User: The target is HxsD, a His-Xaa-Ser system protein from Bartonella.

Target sequence: MSNRVILEFDCVVYSSTAIQKAAYRAMNFMLVHIDLNEEKIICICEPTSDADNDQFEKAIQEFKKDVLDYSLREKIRDETTPIRNLILGIAFSKTGAGSE

Starting nanobody, numbered sequentially along the chain: QVQLQESGGGLVQAGGSLRLSCAASGHTSSIGLMGWFRQAPGKEREFVGAILLSVGITSYADSVKDRFTISRDNAKNTVYLEMNNLKPEDTAVYYCAAQRKGRDIRLSEEYFDYWGQGTQVTVSS

The two are predicted to dock like this:
Amino acid sequence: MSNRVILEFDCVVYSSTAIQKAAYRAMNFMLVHIDLNEEKIICICEPTSDADNDQFEKAIQEFKKDVLDYSLREKIRDETTPIRNLILGIAFSKTGAGSE
Amino acid sequence: QVQLQESGGGLVQAGGSLRLSCAASGHTSSIGLMGWFRQAPGKEREFVGAILLSVGITSYADSVKDRFTISRDNAKNTVYLEMNNLKPEDTAVYYCAAQRKGRDIRLSEEYFDYWGQGTQVTVSS
């Protein structure tokens, strides 16, 4: 019934724009409610009526990956070329969505 | 470990109000979410509502969202459930439950690490 997942993202590391793009891509299997305070972006995720439990869990993991991917693309686009190229090999993250 | 203790249950007439408390003790700094479940006789335990302790954001079951309010007192490690406009179908044992920090927060009961003993709420017609 209340199969909701709450994710916290640090505003210093992630942008609300990246999170909104990731939420849009996930909308087939989950709905994401985005809440902001000064330091955190809170995502309340719930499955759509069409999603079974496995699809929802996969959508959560894909959402976390998309948030990281879109945030990295924004950083590369916004910075000068030398710094952007240095971070291309980065699989690391201080993300609230991933393991370190 | 963490111990949870509910209080405030009792008998109340339909249309009335009641406030439940859940005091946490032990390693309370490890708790990320506190919430409430209820179980009516012969039914499965169902989610009522929860509060994310980091930012104070709440989530409620649809059946109660306009009538119940969850609040917190972080200094006392206590969460409250204020129940208004109570109906006979709200009669149940109400359980406080908590989830540790350090992973995705989930509102399904199997992800709650700590549970109270429950407090009975009875709403007479």

All structures and binding effects here are computed, and none is measured.

Is p.Arg106His in the binder a gain-of-affinity mutation?

Model: Yes, predicted affinity improves. In CDR3, Arg106 lies against target Val5 and forms a salt bridge with target Glu57. Histidine keeps only the Val5 contact, while neighbouring Leu107 gains packing against target Ile6 and framework Phe47 leaves target Ser2. The salt bridge appears dispensable, perhaps because the loop settles better with histidine. This variant becomes the running best.

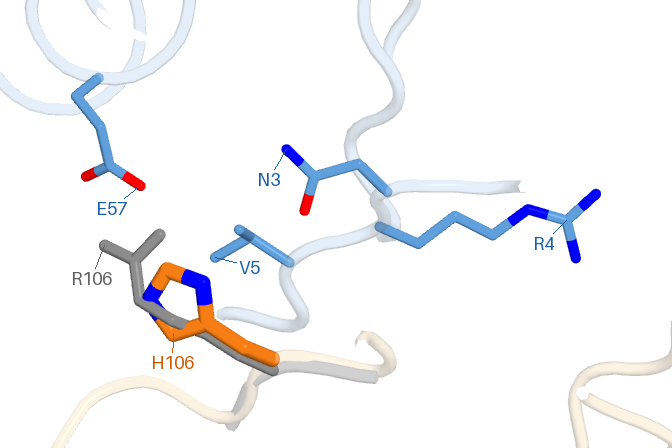
The p.Arg106His site, with the old side chain gray, the new one orange, and target Asn3, Arg4, Val5 and Glu57 blue. In every panel, a dashed line is a polar contact in that particular model; only those that persist from model to model count as bonds in the text.

User: Classify p.Ser54Ala with p.Asp104Glu: enhancing, neutral or detrimental?

Model: Strongly detrimental in the prediction. In the running best, CDR2 Ser54 hydrogen-bonds to target Glu8, while CDR3 Asp104 touches target Leu7 and pairs with target Lys64. Alanine removes the hydroxyl and glutamate pushes the charge farther out. Either could matter, but the variant cannot be placed reliably on the target.

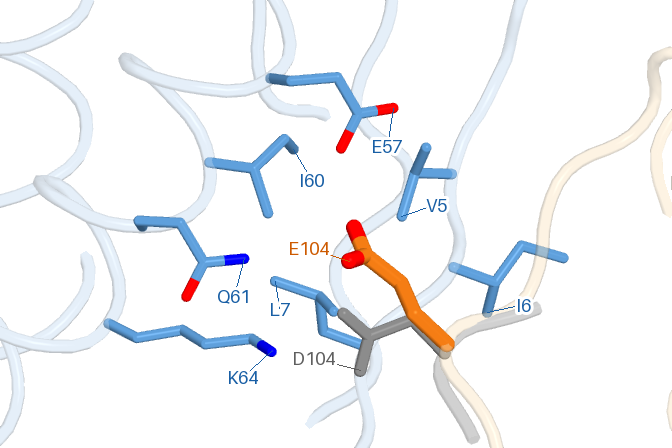
The p.Asp104Glu site, overlaid on the earlier design's pose, with target Leu7, Ile60 and Lys64.

User: Should p.Leu52Ile be considered a downgrade from the running best?

Model: Yes, a large predicted downgrade. Leu52 in CDR2 rests against target Glu8 and Ile42, and with isoleucine no dependable binding arrangement emerges. The two are equal in size and both hydrophobic, so branching next to the backbone may be the problem.

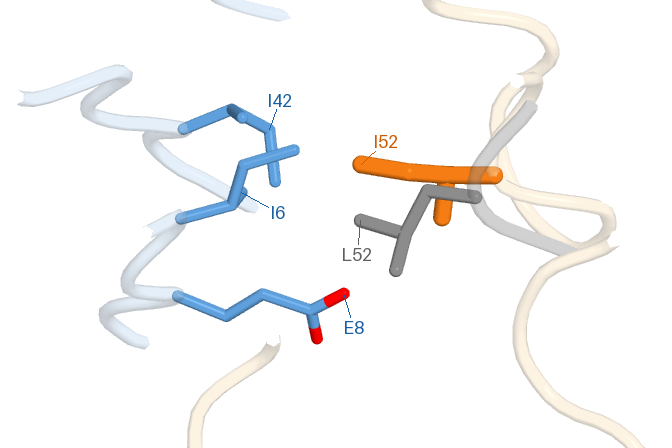
The p.Leu52Ile site beside target Ile6, Glu8 and Ile42.

User: Would p.Leu52Phe, p.Thr58Val and p.Ser59Val together help or hurt the interaction?

Model: They are predicted to hurt badly, leaving the binder's position uncertain. All three lie in CDR2. Phenylalanine adds bulk beside target Glu8 and Ile42, and Val59 lacks the hydroxyl of Ser59, which hydrogen-bonds to target Arg4. Thr58 only grazes target Ile44. The loss cannot be assigned to one mutation.

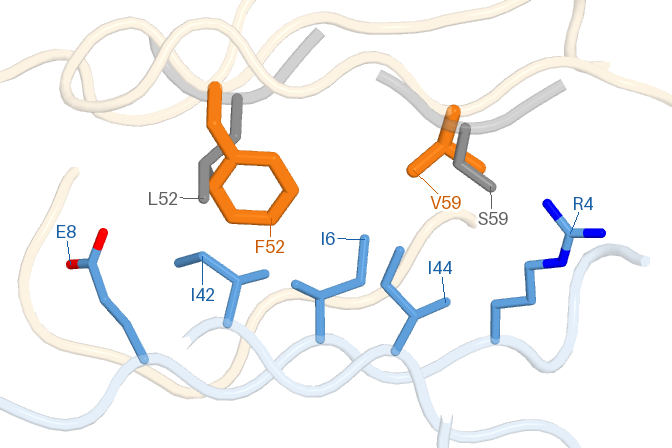
The p.Leu52Phe and p.Ser59Val sites with target Arg4, Glu8, Ile42 and Ile44.

User: Do p.Ser59Thr, p.Ile105Tyr and p.Tyr111Phe bring a gain of affinity?

Model: Yes, computed affinity improves, and all three carry forward. Thr59 retains a hydroxyl and the hydrogen bond to target Arg4. In CDR3, Tyr105 keeps isoleucine's backbone hydrogen bond and packing with target Ile6, while position 111 makes no lasting target contact before or after.

Nearby, binder Arg103 gains a backbone hydrogen bond with target Glu8, His106 bonds to target Glu57, and Asp104 packs against target Lys64, although Leu52 loses target Glu8. Fuller pairing of CDR3 with the target's strand may explain the gain, but no mutation is isolated.

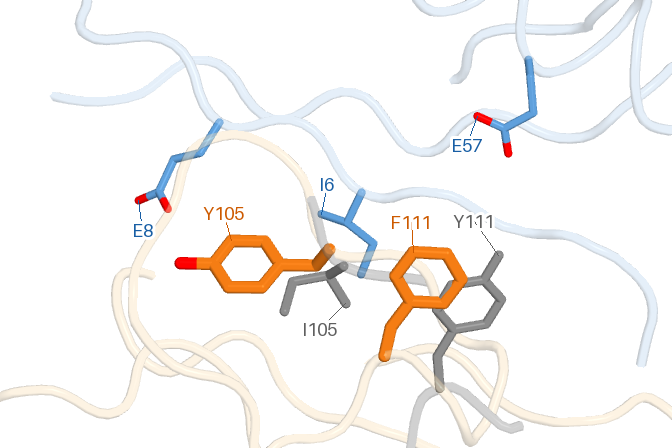
The p.Ile105Tyr and p.Tyr111Phe sites with target Ile6, Glu8 and Glu57.

User: Is the effect of p.Leu52His with p.Tyr105Trp enhancing, neutral or detrimental?

Model: Enhancing, as modelled, and both join the running best. His52 keeps leucine's contact with target Ile42 and adds a hydrogen bond to target Glu8. The broader ring of Trp105 covers Glu8 too, while retaining the contacts with target Ile6. Both plausibly suit a surface where an acid lies among hydrophobic residues, though their shares are unknown.

Binder Arg103 also gains a salt bridge to target Asp10, and binder Val55 and Thr59 reach target Asn37 and Ile44, respectively. Binder Ser54 loses its bond to Glu8, and Asp104 its packing against target Lys64.

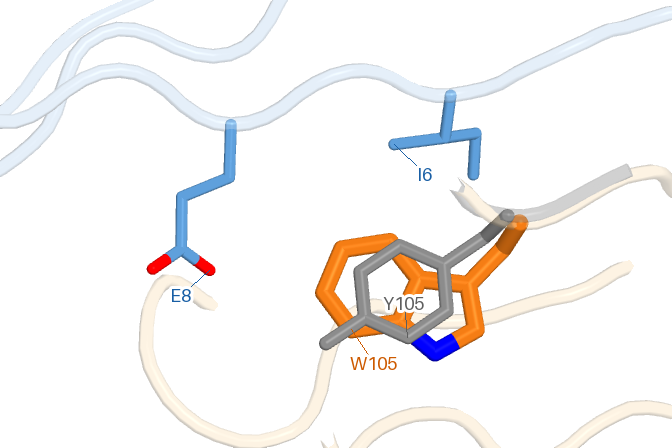
The p.Tyr105Trp site beside target Ile6 and Glu8.

User: Is the variant with p.Thr58Val, p.Arg103Ser and p.Leu107Val a downgrade?

Model: Yes, a steep one by prediction. Ser103 keeps the backbone bond to target Glu8 but loses the salt bridge to target Asp10. The shorter Val107 holds on to target Arg4 but no longer reaches target Ile6, which binder Leu33 now packs against. Position 58 still just brushes target Ile44. The two CDR3 losses seem the likeliest causes.

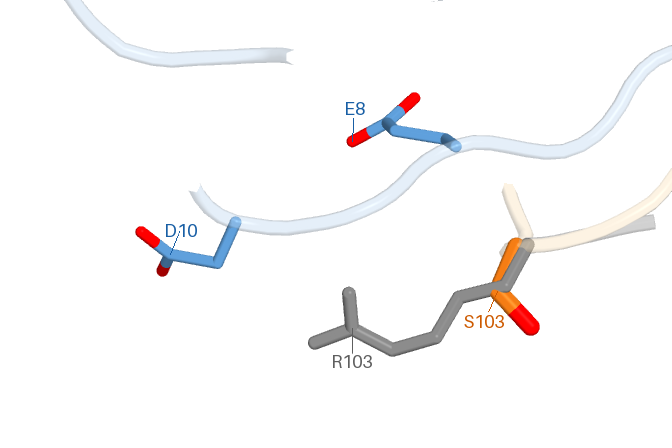
The p.Arg103Ser site with target Glu8 and Asp10.

User: Would p.Ile57Asp, p.Leu107Ile and p.Ser108Asp help or hurt?

Model: They are expected to hurt greatly, and no trustworthy complex results. In the running best, CDR2 Ile57 lies against target Asp35 and Ile42, Leu107 against target Arg4 and Ile6, and CDR3 Ser108 hydrogen-bonds to the backbone of target Ser2. An aspartate at 57 could repel Asp35 and forfeit hydrophobic packing, but the other mutations may contribute.

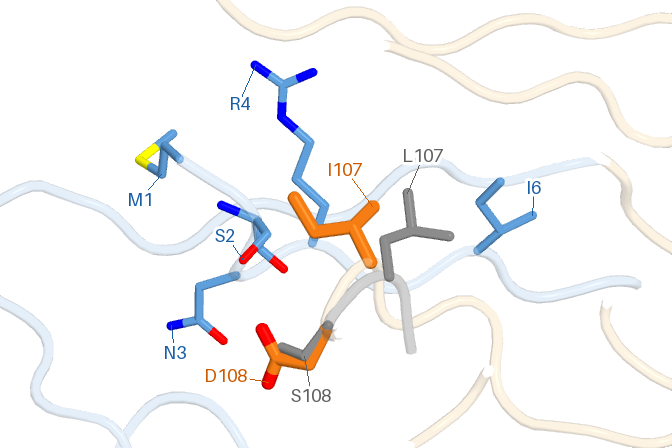
The p.Leu107Ile and p.Ser108Asp sites, overlaid on the earlier design's pose, with target Ser2, Arg4 and Ile6.

User: Is p.His106Ser a gain-of-affinity mutation?

Model: No, it sharply reduces predicted affinity. His106 packs against target Val5 and hydrogen-bonds to target Glu57, whereas serine only skims target Arg4 and Val5. Binder Arg103 also loses its salt bridge to target Asp10. Arginine and histidine can both span Val5 and Glu57, and serine is probably too short.

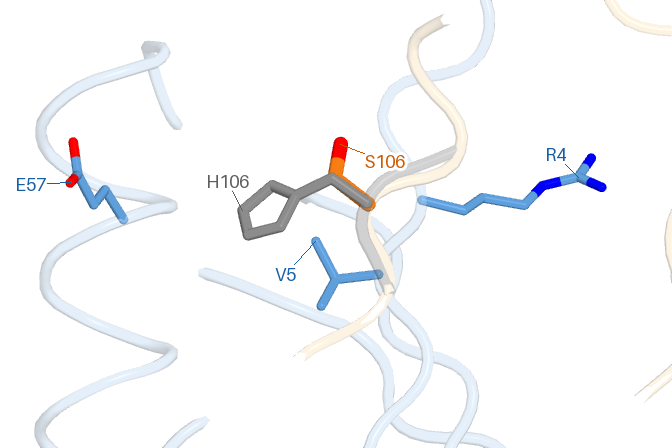
The p.His106Ser site with target Arg4, Val5 and Glu57.

User: How would you classify the effect of p.Leu33Val on affinity?

Model: Highly detrimental, as computed, with no reliable placement of the binder. Leu33 in CDR1 has only glancing contact with target Ile6, so the contacts do not explain a loss this large. It might support the binding loops instead.

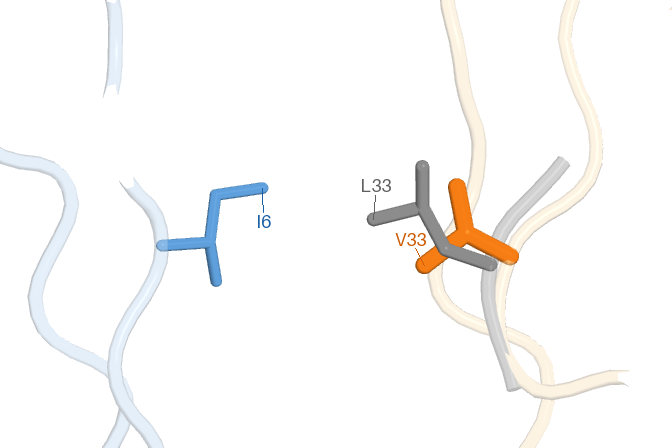
The p.Leu33Val site near target Ile6.

User: Does p.Leu107Phe count as a downgrade from the running best?

Model: Yes, a major predicted downgrade. Leu107 pairs its backbone with target Arg4 and fits its side chain against target Arg4 and Ile6. The variant has no well-defined bound position, possibly because a rigid ring is too bulky for that space.

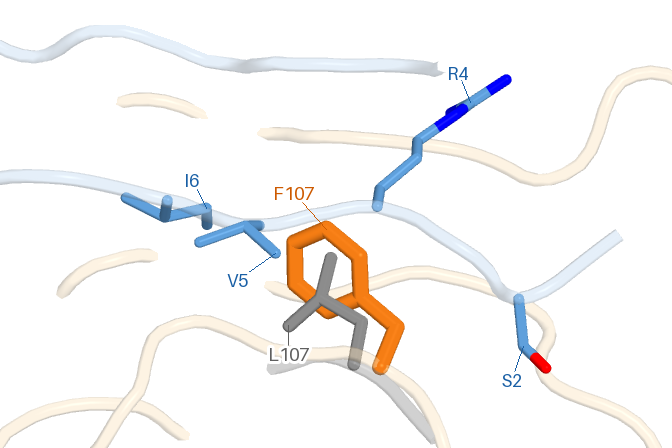
The p.Leu107Phe site, overlaid on the earlier design's pose, with target Ser2, Arg4, Val5 and Ile6.

User: Would p.Val55Met with p.Ile57Leu help or hurt?

Model: They hurt predicted binding. In CDR2, Val55 touches target Asn37, Lys40 and Ile42, and methionine adds target Asp35 and Leu36. Leu57 keeps target Asp35 and Ile42 and picks up target Ile44, which binder Thr59 loses. That loss alone does not clearly explain the result, but touching more of the target is no guarantee of improvement.

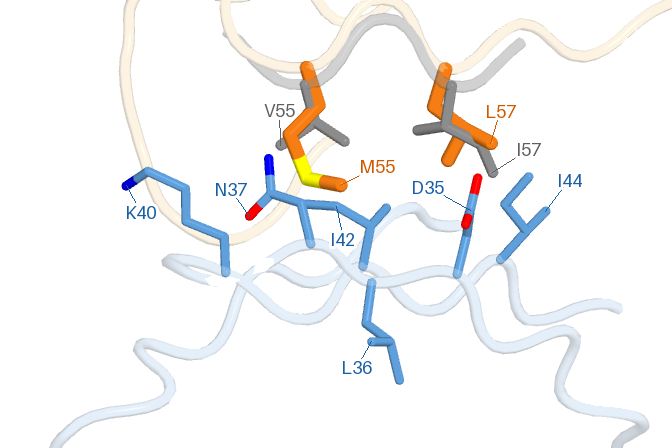
The p.Val55Met and p.Ile57Leu sites with target Asp35, Leu36, Asn37, Lys40, Ile42 and Ile44.

User: Do p.Asp104Met and p.Ser108Arg raise affinity?

Model: Yes, modelled affinity rises, and both enter the running best. Met104 gives up the salt bridge to target Lys64, keeps target Leu7, and adds target Val5 and Ile60. A flexible nonpolar chain plausibly suits this hydrophobic patch between strand and helix. Arg108 trades serine's hydrogen bond to target Ser2 for one to target Asn3, and binder Val55 leaves target Asn37. Either mutation, or both, could supply the gain.

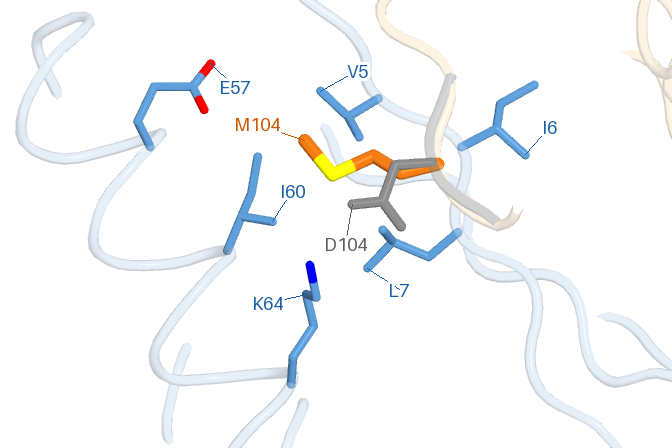
The p.Asp104Met site with target Val5, Leu7, Ile60 and Lys64.

User: Classify p.Leu33Ala with p.Met104Leu: enhancing, neutral or detrimental?

Model: Severely detrimental in the prediction, with no convincing complex. Leucine may fit target Val5, Leu7 and Ile60 less well than methionine. However, shortening binder Leu33 to valine is already very costly, despite its marginal contact with target Ile6, so alanine there could account for the loss.

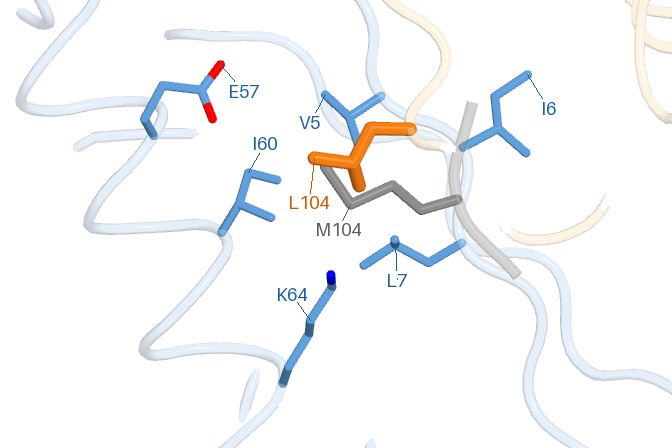
The p.Met104Leu site with target Val5, Leu7 and Ile60.

User: Should the combination of p.His52Arg, p.Ile57Val and p.Gly102Asp be considered a downgrade?

Model: Yes, predicted binding is far worse, and the new contacts are uncertain. Arginine is much longer than His52, which fits against target Glu8 and Ile42. Valine trims a side chain that now meets target Asp35, Ile42 and Ile44. In CDR3, Asp102 puts an acid where glycine lightly touches target Glu8. Crowding, lost packing and repulsion are all possible.

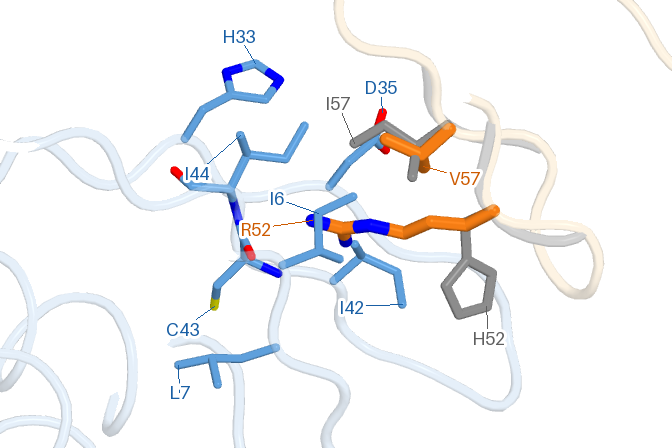
The p.Ile57Val and p.His52Arg sites, overlaid on the earlier design's pose, with target Ile6, Asp35, Ile42 and Ile44.

User: Would p.Met104Tyr help or hurt the interaction?

Model: It is predicted to hurt, so Met104 stays. Tyrosine keeps target Val5 and Leu7 but loses Ile60 on the target's helix, and new contacts between binder His106 and target Asn3 do not compensate. The flat ring probably follows this patch less well than methionine.

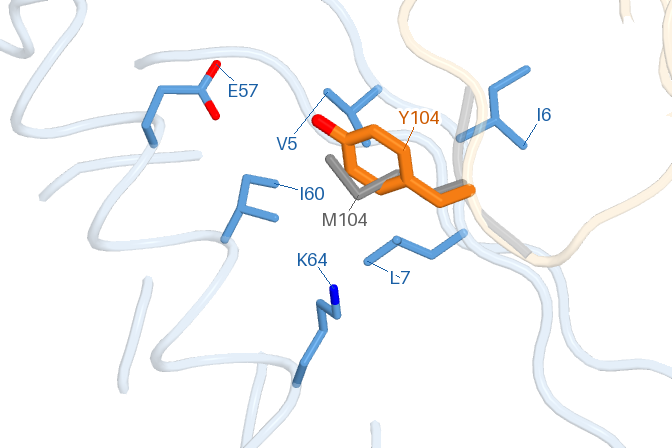
The p.Met104Tyr site with target Val5, Leu7 and Ile60.

User: Which design is best overall?

Model: The variant that introduces p.Asp104Met and p.Ser108Arg: QVQLQESGGGLVQAGGSLRLSCAASGHTSSIGLMGWFRQAPGKEREFVGAIHLSVGITTYADSVKDRFTISRDNAKNTVYLEMNNLKPEDTAVYYCAAQRKGRMWHLREEFFDYWGQGTQVTVSS

Relative to the start, it also carries p.Leu52His, p.Ser59Thr, p.Ile105Trp, p.Arg106His and p.Tyr111Phe. Its predicted binding is far better, and its interface is modelled with confidence.

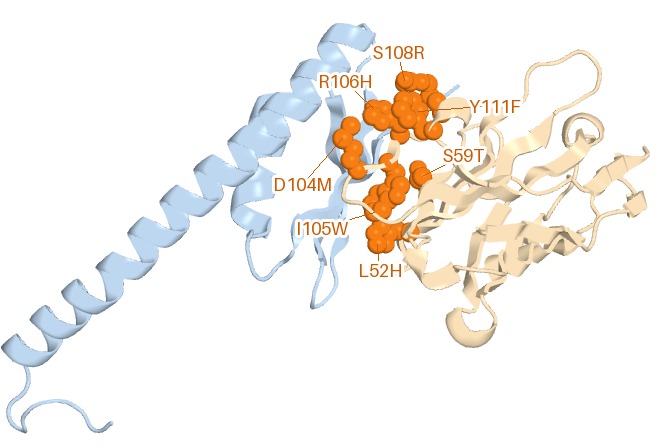
The whole final complex, with the target pale blue, the binder pale orange, and side chains that differ from the start as orange spheres.

User: What does this target want from a binder?

Model: The predictions favor a CDR3 that runs along the target's strand, with binder positions 103, 105 and 107 making backbone bonds to target Glu8, Ile6 and Arg4. The favored side chains are a positive one at 103 for target Asp10, a flexible hydrophobic one at 104 for target Val5, Leu7 and Ile60, and a large aromatic at 105. Next come histidine at 106 for target Val5 and Glu57, leucine at 107, and a hydrogen-bond donor at 108 for target Asn3.

In CDR2, they favor histidine at 52 for target Glu8, valine at 55 and isoleucine at 57 over target Ile42, and a hydroxyl at 59 for target Arg4, which framework Tyr60 and Asp62 also hold. Several of these preferences rest on combined mutations.

Single mutations argue against valine at binder position 33, isoleucine at 52, tyrosine at 104, serine at 106 and phenylalanine at 107. Less certainly, the predictions also disfavor placing acids beside target Glu8 or Asp35.